The target is the bacterial protein D-alanine--poly(phosphoribitol) ligase subunit 2, or possibly one domain of it. Its binding site consists mostly of loops, with adjoining helical residues.

Target sequence: MIDEKVLREKLRAYICKELIRDARYPLTDSEGVITGGLMDSFALAELAVYIEKEFGVYVPDADLTVGKMDTLDQMVARVMRE

Starting antibody Fv: VH: QVQLQESGPGLVKPSETLSLTCTVSGFSVSNFLWHWVRQAPGKGLEWLGVIYRNGYTRYNTPFTSRLTISVDTSKNQFSLKLSSVTAADTAVYYCARGNNRIIIHWGQGTLVTVSS VL: EIVLTQSPDFQSVTPKEKVTITCRASQSVSIYLHWYQQKPDQSPKLLIKHASELLSGIPSRFSGSGSGTDFTLTINSLEAEDAATYYCQQTYQYPTTFGQGTKLEIK

Structure prediction before any mutation:
Amino acid sequence: MIDEKVLREKLRAYICKELIRDARYPLTDSEGVITGGLMDSFALAELAVYIEKEFGVYVPDADLTVGKMDTLDQMVARVMRE
Amino acid sequence: QVQLQESGPGLVKPSETLSLTCTVSGFSVSNFLWHWVRQAPGKGLEWLGVIYRNGYTRYNTPFTSRLTISVDTSKNQFSLKLSSVTAADTAVYYCARGNNRIIIHWGQGTLVTVSS
Amino acid sequence: EIVLTQSPDFQSVTPKEKVTITCRASQSVSIYLHWYQQKPDQSPKLLIKHASELLSGIPSRFSGSGSGTDFTLTINSLEAEDAATYYCQQTYQYPTTFGQGTKLEIK
């Protein structure tokens, strides 16, 4: 069973450090990372690789869209669905 | 279509504060990242800083004590204040929209001369 | 701070020739290296992002390559309107930095 709080904080740290390239960025749970201009949709593929490696959850290409994976809340919900 | 237009005084006296405003059309300033970049005459590009929707700012190291970037959402503008200017601050100043720190839209630029 | 060193500083070029501009980073920037074109008396314009991704509306004669510390911008068949100064930029770490520029002039 994935701990949601642990999942959320690991995702937040990864996104800020590796995708935004600013570990100090104060990313909130509901902030749009792609629609807010923090990263582009190319980064979703890298995010999906991290999610599978770190949590064992496969995110299909069909779910790697701005509409489904733009916020930390959406990402957590998608991973927790499994 | 995004458009960015710099405005402010073209001449500033040494030791005073350089103040510029960027008027944005086509996008809301509350949704993206807004940069200032400058270019001294005949020289290269120098990144000054960025402001985010949530007020988070990052300034280039030499400017951390002198530079303030702010947003006025009611006017769809963001601004730059650079205090204690010298002749070395003479440059064309560009406001810009970024995807993170990649500059995707540039204003037309405005020359600011620091002289007595 | 990551220093980007471009080569050459200046090049006089003939139309239709292949032109190569290099950018060397003082440490790895992965693929977070971007190229801008600045024509005389104009604002810079983004040409290529992430080392090799050509922006929409940019002529296909422009291409980019490289990763890590060594990057190349290539203009495959130079046109007269390509006379400009070219800058590389890294966004791998804060602060973002630019190369010193490479000026291309037409012979």

Numbering runs sequentially along each chain, not by an antibody scheme. One part of the site, from target Glu18 to Pro26, includes the charged Arg21, Asp22 and Arg24 and the aromatic Tyr25. The other, from Glu31 to Phe42, includes Gly36, Gly37, Leu38, Met39 and Asp40. All structures and changes in binding are computed predictions, unconfirmed by measurement. Each round mutates the best design so far, the baseline, and is compared with it.

Round 1 makes heavy-chain Asn99Leu in CDR-H3, where the asparagine rests against target Gly37. The variant is predicted to bind better and becomes the baseline. Leucine keeps that contact and also reaches target Met39 and Asp40, so a nonpolar side chain probably covers this surface more fully.

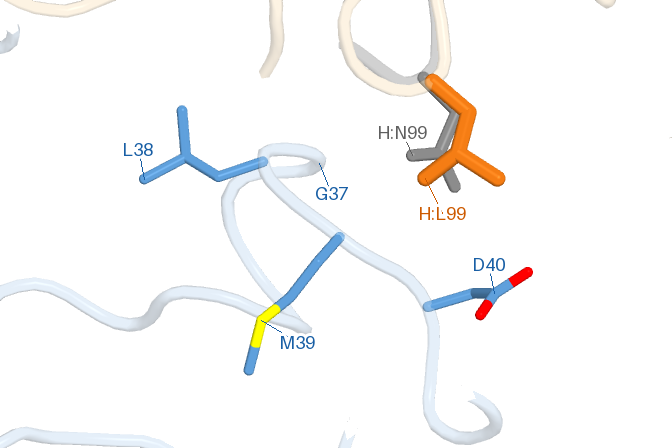
Heavy-chain Asn99Leu beside target Gly37 to Asp40, with the old side chain gray, the new one orange and target residues blue. Dashes in these pictures mark polar contacts in a single prediction; the description keeps to bonds found in a majority of the models.

Round 2 tests heavy-chain Asn100Val. The asparagine hydrogen-bonds to the backbone of target Ile20 and Leu38, lies against Leu38, and bonds through its own backbone to Gly37. Predicted binding is far weaker, and the mutation is dropped. Valine keeps only the nonpolar contact with Leu38, and neighboring heavy-chain Leu99 loses its contacts too. The hydrogen bonds likely hold this part of the loop in place.

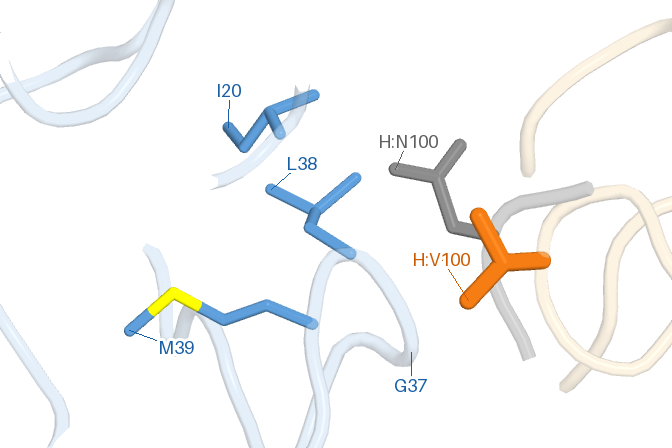
Heavy-chain Asn100Val with target Ile20, Gly37, Leu38 and Met39.

Round 3 combines heavy-chain Arg101Tyr + light-chain Tyr92Asn + light-chain Tyr94Phe. Arg101 hydrogen-bonds to the backbone of target Ile20 and Arg21, Tyr92 lies against and hydrogen-bonds to Arg21, and Tyr94 touches target Asp22. The combination comes out far behind in the prediction and is discarded. Tyr101 bonds to Asp22 while heavy-chain Tyr56 lets go of it, Asn92 keeps only its hydrogen bonds, and Phe94 makes no lasting contact. This round alone cannot assign the loss to one mutation.

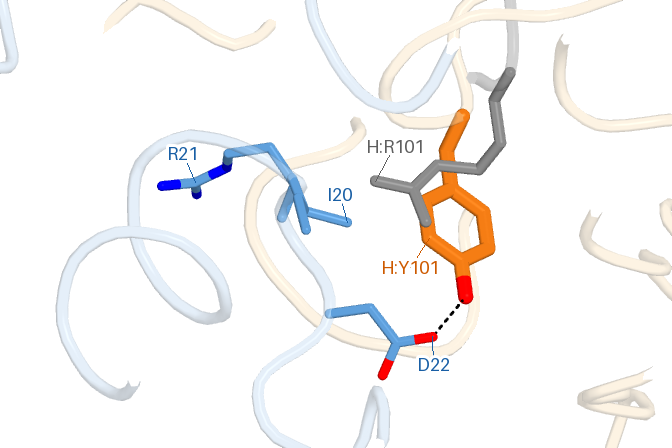
Heavy-chain Arg101Tyr with target Ile20, Arg21 and Asp22.

Round 4 makes light-chain Tyr92Phe, in a residue that meets target Arg21 through its ring and through side-chain and backbone hydrogen bonds. Predicted binding is about the same, so the baseline stands. Phenylalanine retains the ring contact and the backbone bond, suggesting that the hydroxyl adds little.

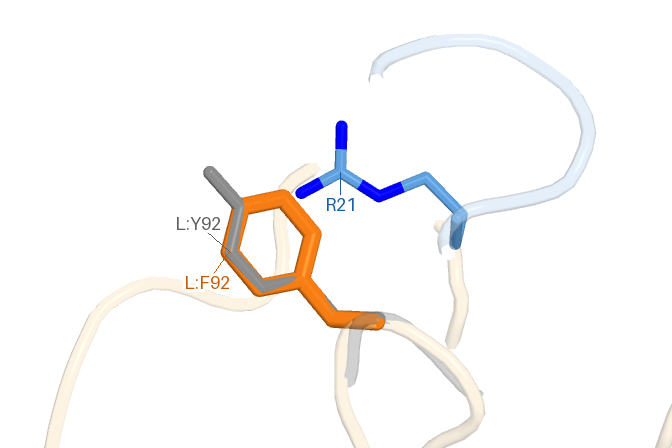
Light-chain Tyr92Phe with target Arg21.

Round 5 tests light-chain Tyr92Asn alone, replacing the same ring beside target Arg21. This variant is expected to be a much weaker binder and is set aside. Asparagine still hydrogen-bonds to Arg21, but the ring contact and backbone bond are gone. A broad face against the arginine seems to matter more than a polar group, and this mutation may account for much of the loss in round 3.

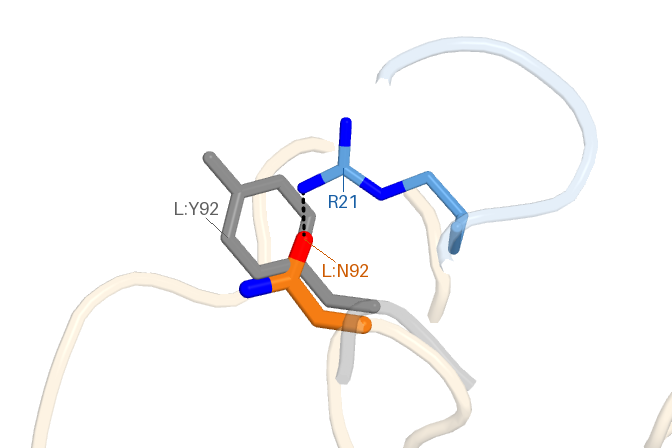
Light-chain Tyr92Asn with target Arg21.

Round 6 makes light-chain Tyr32Ser in CDR-L1. The tyrosine also lies against target Arg21 and hydrogen-bonds to the backbone of Glu18. The variant is predicted to bind worse, so tyrosine stays. Serine appears too short to hold either partner, and adjacent light-chain Ile31 loses touch with target Phe42.

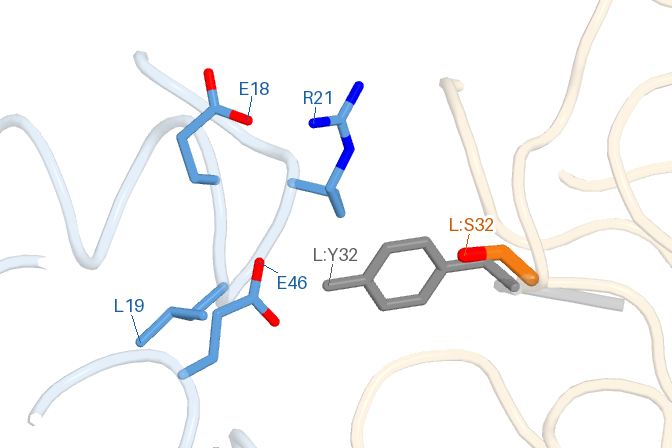
Light-chain Tyr32Ser with target Glu18, Leu19, Arg21 and Glu46.

Round 7 tries heavy-chain Arg101Val, where the arginine touches target Arg21 and bonds to the backbone of Ile20 and Arg21. The prediction is essentially level, and the baseline is kept. Valine has no persistent contact, although heavy-chain Phe32 gains a backbone hydrogen bond to target Gly36. Either that bond compensates or the arginine brings little net benefit.

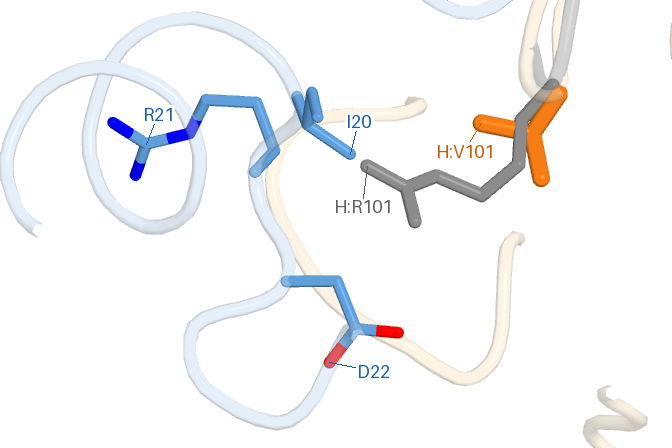
Heavy-chain Arg101Val with target Ile20, Arg21 and Asp22.

Round 8 introduces light-chain Tyr94Arg in CDR-L3, where the tyrosine rests on target Asp22. The variant is far inferior by the score and is rejected. Arginine touches Asp22 without forming a salt bridge, and light-chain Tyr32 loses its bond to target Glu18. An unpaired positive charge near target Arg21 may be the cost.

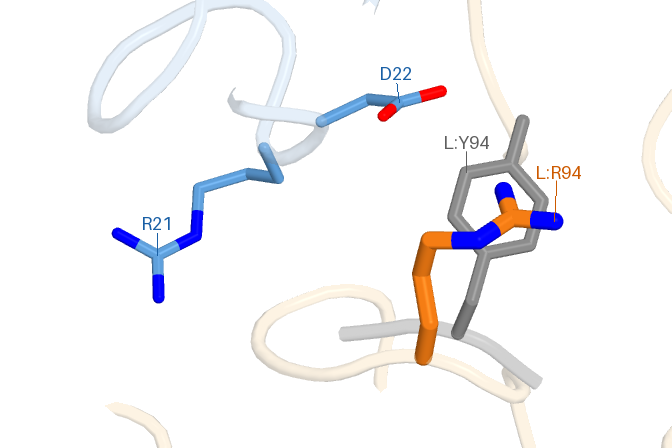
Light-chain Tyr94Arg with target Arg21 and Asp22.

Round 9 makes heavy-chain Tyr52Phe in CDR-H2, at a ring that sits against target Tyr25 and Leu38. Predicted binding is stronger, and the mutation joins the baseline. Phenylalanine touches the same residues, while heavy-chain Arg53 eases away from target Gly36, so the contacts do not explain the gain. Possibly this nonpolar patch disfavors a hydroxyl that has no partner on the target.

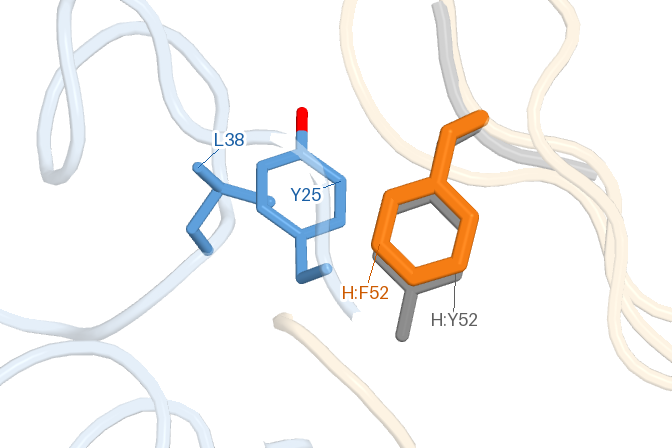
Heavy-chain Tyr52Phe with target Tyr25 and Leu38.

Round 10 tests heavy-chain Arg53Pro, where the arginine only grazes target Glu31, Gly32 and Gly36. The variant comes out behind in the prediction and is not kept. Proline settles against Gly36, to which heavy-chain Phe32 gains a backbone bond, but heavy-chain Leu33 loses target Gly37. Proline's rigid backbone may shift the surrounding loops unfavorably.

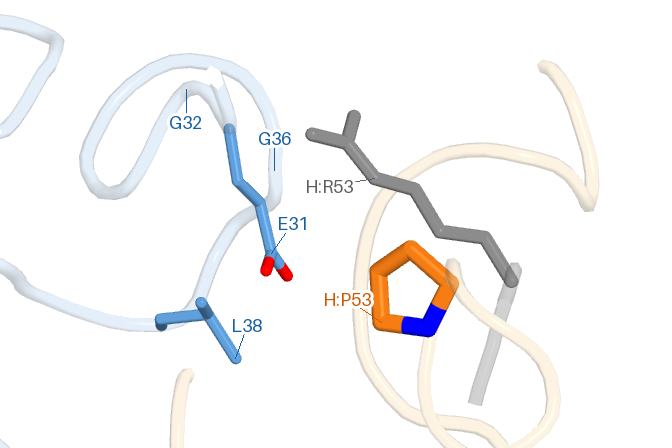
Heavy-chain Arg53Pro with target Glu31, Gly32, Gly36 and Leu38.

Round 11 makes light-chain Tyr92Asp, again exchanging the tyrosine that lies along and bonds to target Arg21. Predicted binding is weaker, and tyrosine is retained. Aspartate forms a salt bridge with Arg21 but gives up the ring contact and backbone bond, and light-chain Ile31 loses target Phe42. Charge pairing apparently cannot replace an aromatic ring here.

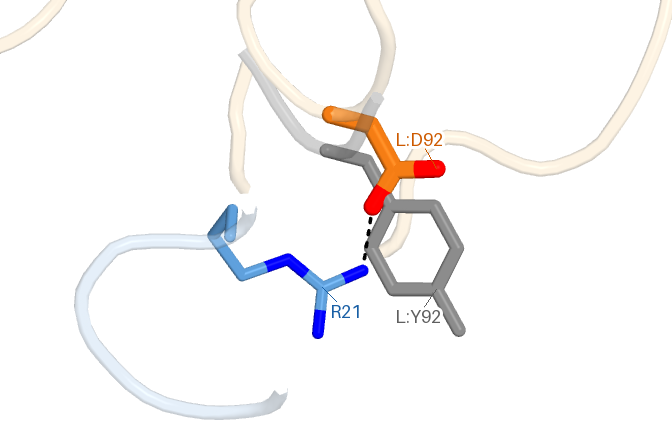
Light-chain Tyr92Asp with target Arg21.

Round 12 tries heavy-chain Leu99Phe, with the leucine touching target Gly37 and Asp40 in the current baseline. The variant is expected to be a weaker binder and is dropped. Phenylalanine touches both residues and Met39 as well, so lost contacts are not the explanation. The larger, stiffer ring may simply fit less comfortably.

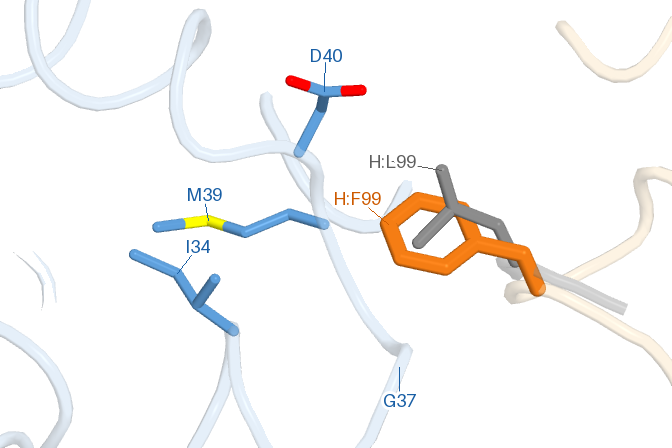
Heavy-chain Leu99Phe with target Ile34, Gly37, Met39 and Asp40.

Round 13 makes heavy-chain Leu99Gln at the same contact with target Gly37 and Asp40. The variant is inferior by the score, and leucine stays. Glutamine merely brushes Gly37, Met39 and Asp40, and heavy-chain Phe32 loses target Gly36. Together with asparagine and phenylalanine, this points to a preference for a medium-sized aliphatic side chain.

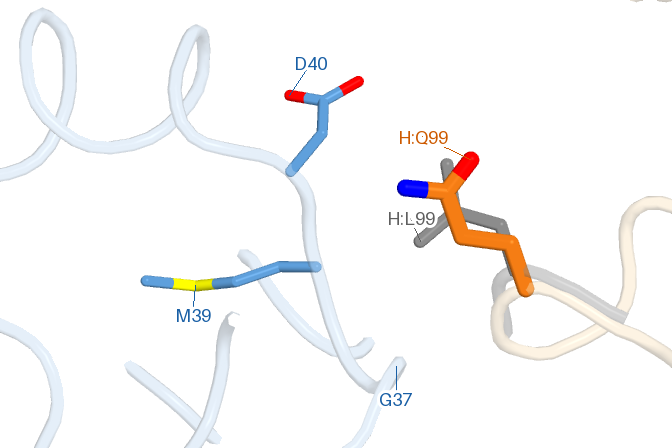
Heavy-chain Leu99Gln with target Gly37, Met39 and Asp40.

Round 14 tests heavy-chain Tyr56His. The tyrosine hydrogen-bonds to target Asp22 and spreads across Asp22, Arg24, Tyr25 and Pro26. The variant is predicted to bind worse and is set aside. Histidine keeps only Pro26, and heavy-chain Arg58 no longer rests on target Arg24. The smaller ring probably cannot span this loop.

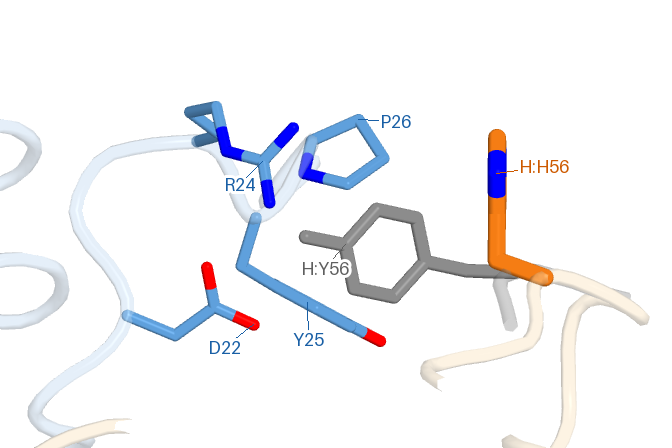
Heavy-chain Tyr56His with target Asp22, Arg24, Tyr25 and Pro26.

Round 15 combines heavy-chain Leu33Ile + heavy-chain Arg101Tyr + light-chain Ile31Leu. Leu33 touches target Gly37, Arg101 bonds to the backbone of target Ile20 and Arg21, and Ile31 touches target Phe42. The combination comes out ahead in the prediction and becomes the baseline. Ile33 adds target Leu38, Tyr101 touches and hydrogen-bonds to target Asp22, and Leu31 keeps Phe42, now joined by light-chain Tyr32. These gains seem to outweigh heavy-chain Phe32 leaving target Gly36 and Gly37 and heavy-chain Asn100 losing its bond to Ile20. No single mutation can be credited.

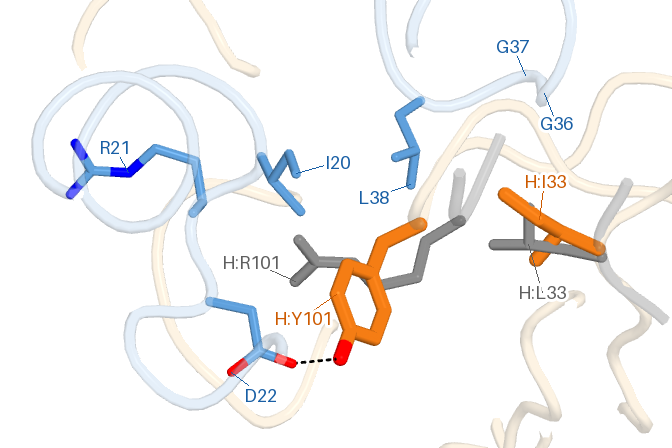
Heavy-chain Arg101Tyr and Leu33Ile with target Ile20 to Asp22 and Gly36 to Leu38.

Round 16 makes heavy-chain Asn54Met, where the asparagine hydrogen-bonds to target Tyr25. Predicted binding is about unchanged, and the baseline stands. Methionine finds no stable contact, which suggests that the lost bond contributes little.

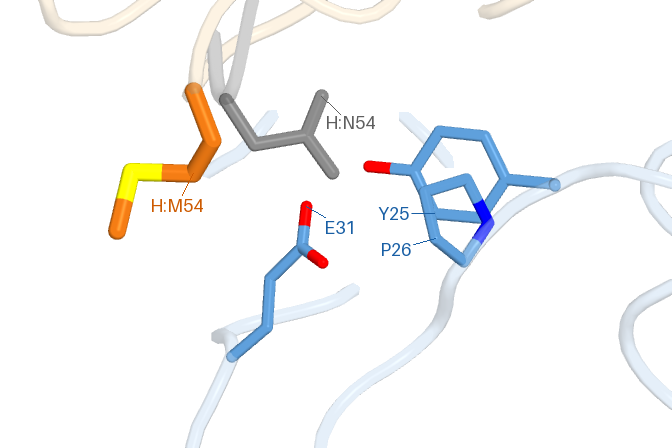
Heavy-chain Asn54Met with target Tyr25, Pro26 and Glu31.

The best design is the one from round 15, carrying heavy-chain Leu33Ile + Tyr52Phe + Asn99Leu + Arg101Tyr and light-chain Ile31Leu. It is predicted to bind far better than the starting antibody, and its interface is modeled with confidence.

Final sequence: VH: QVQLQESGPGLVKPSETLSLTCTVSGFSVSNFIWHWVRQAPGKGLEWLGVIFRNGYTRYNTPFTSRLTISVDTSKNQFSLKLSSVTAADTAVYYCARGLNYIIIHWGQGTLVTVSS VL: EIVLTQSPDFQSVTPKEKVTITCRASQSVSLYLHWYQQKPDQSPKLLIKHASELLSGIPSRFSGSGSGTDFTLTINSLEAEDAATYYCQQTYQYPTTFGQGTKLEIK

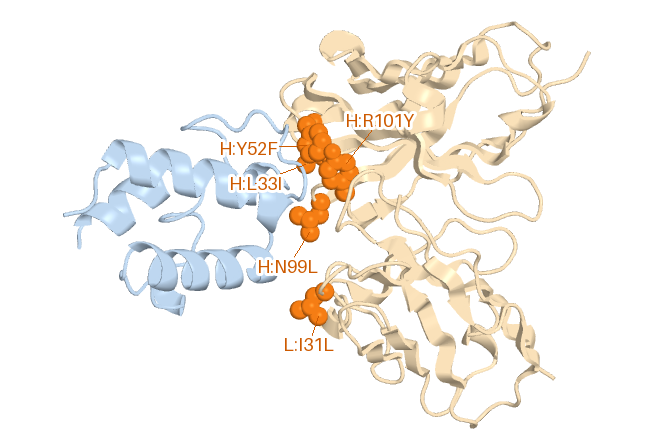
The final complex, with the target pale blue, the binder pale orange and side chains that differ from the start as orange spheres.

On the charged part of the site, the predictions favor aromatic side chains. Target Arg21 is best met by tyrosine at light-chain 32 and tyrosine or phenylalanine at light-chain 92, and target Asp22 by tyrosines at heavy-chain 56 and light-chain 94. Around target Gly37 to Asp40, they favor heavy-chain Asn100 for its bonds to the target backbone, with nonpolar cover from heavy-chain Leu99 and Phe52. Heavy-chain Ile33 and Tyr101 and light-chain Leu31 are supported only as a set. Salt bridges from heavy-chain Arg58 to target Asp22 and from light-chain Lys49 to target Asp40 are present but untested, while heavy-chain 54 and 101 tolerate some change.

The predictions disfavor trading the aromatic rings for smaller or charged side chains, even when the new charge complements the target's. They also argue against valine at heavy-chain 100, proline at heavy-chain 53, and a polar or bulky aromatic residue at heavy-chain 99.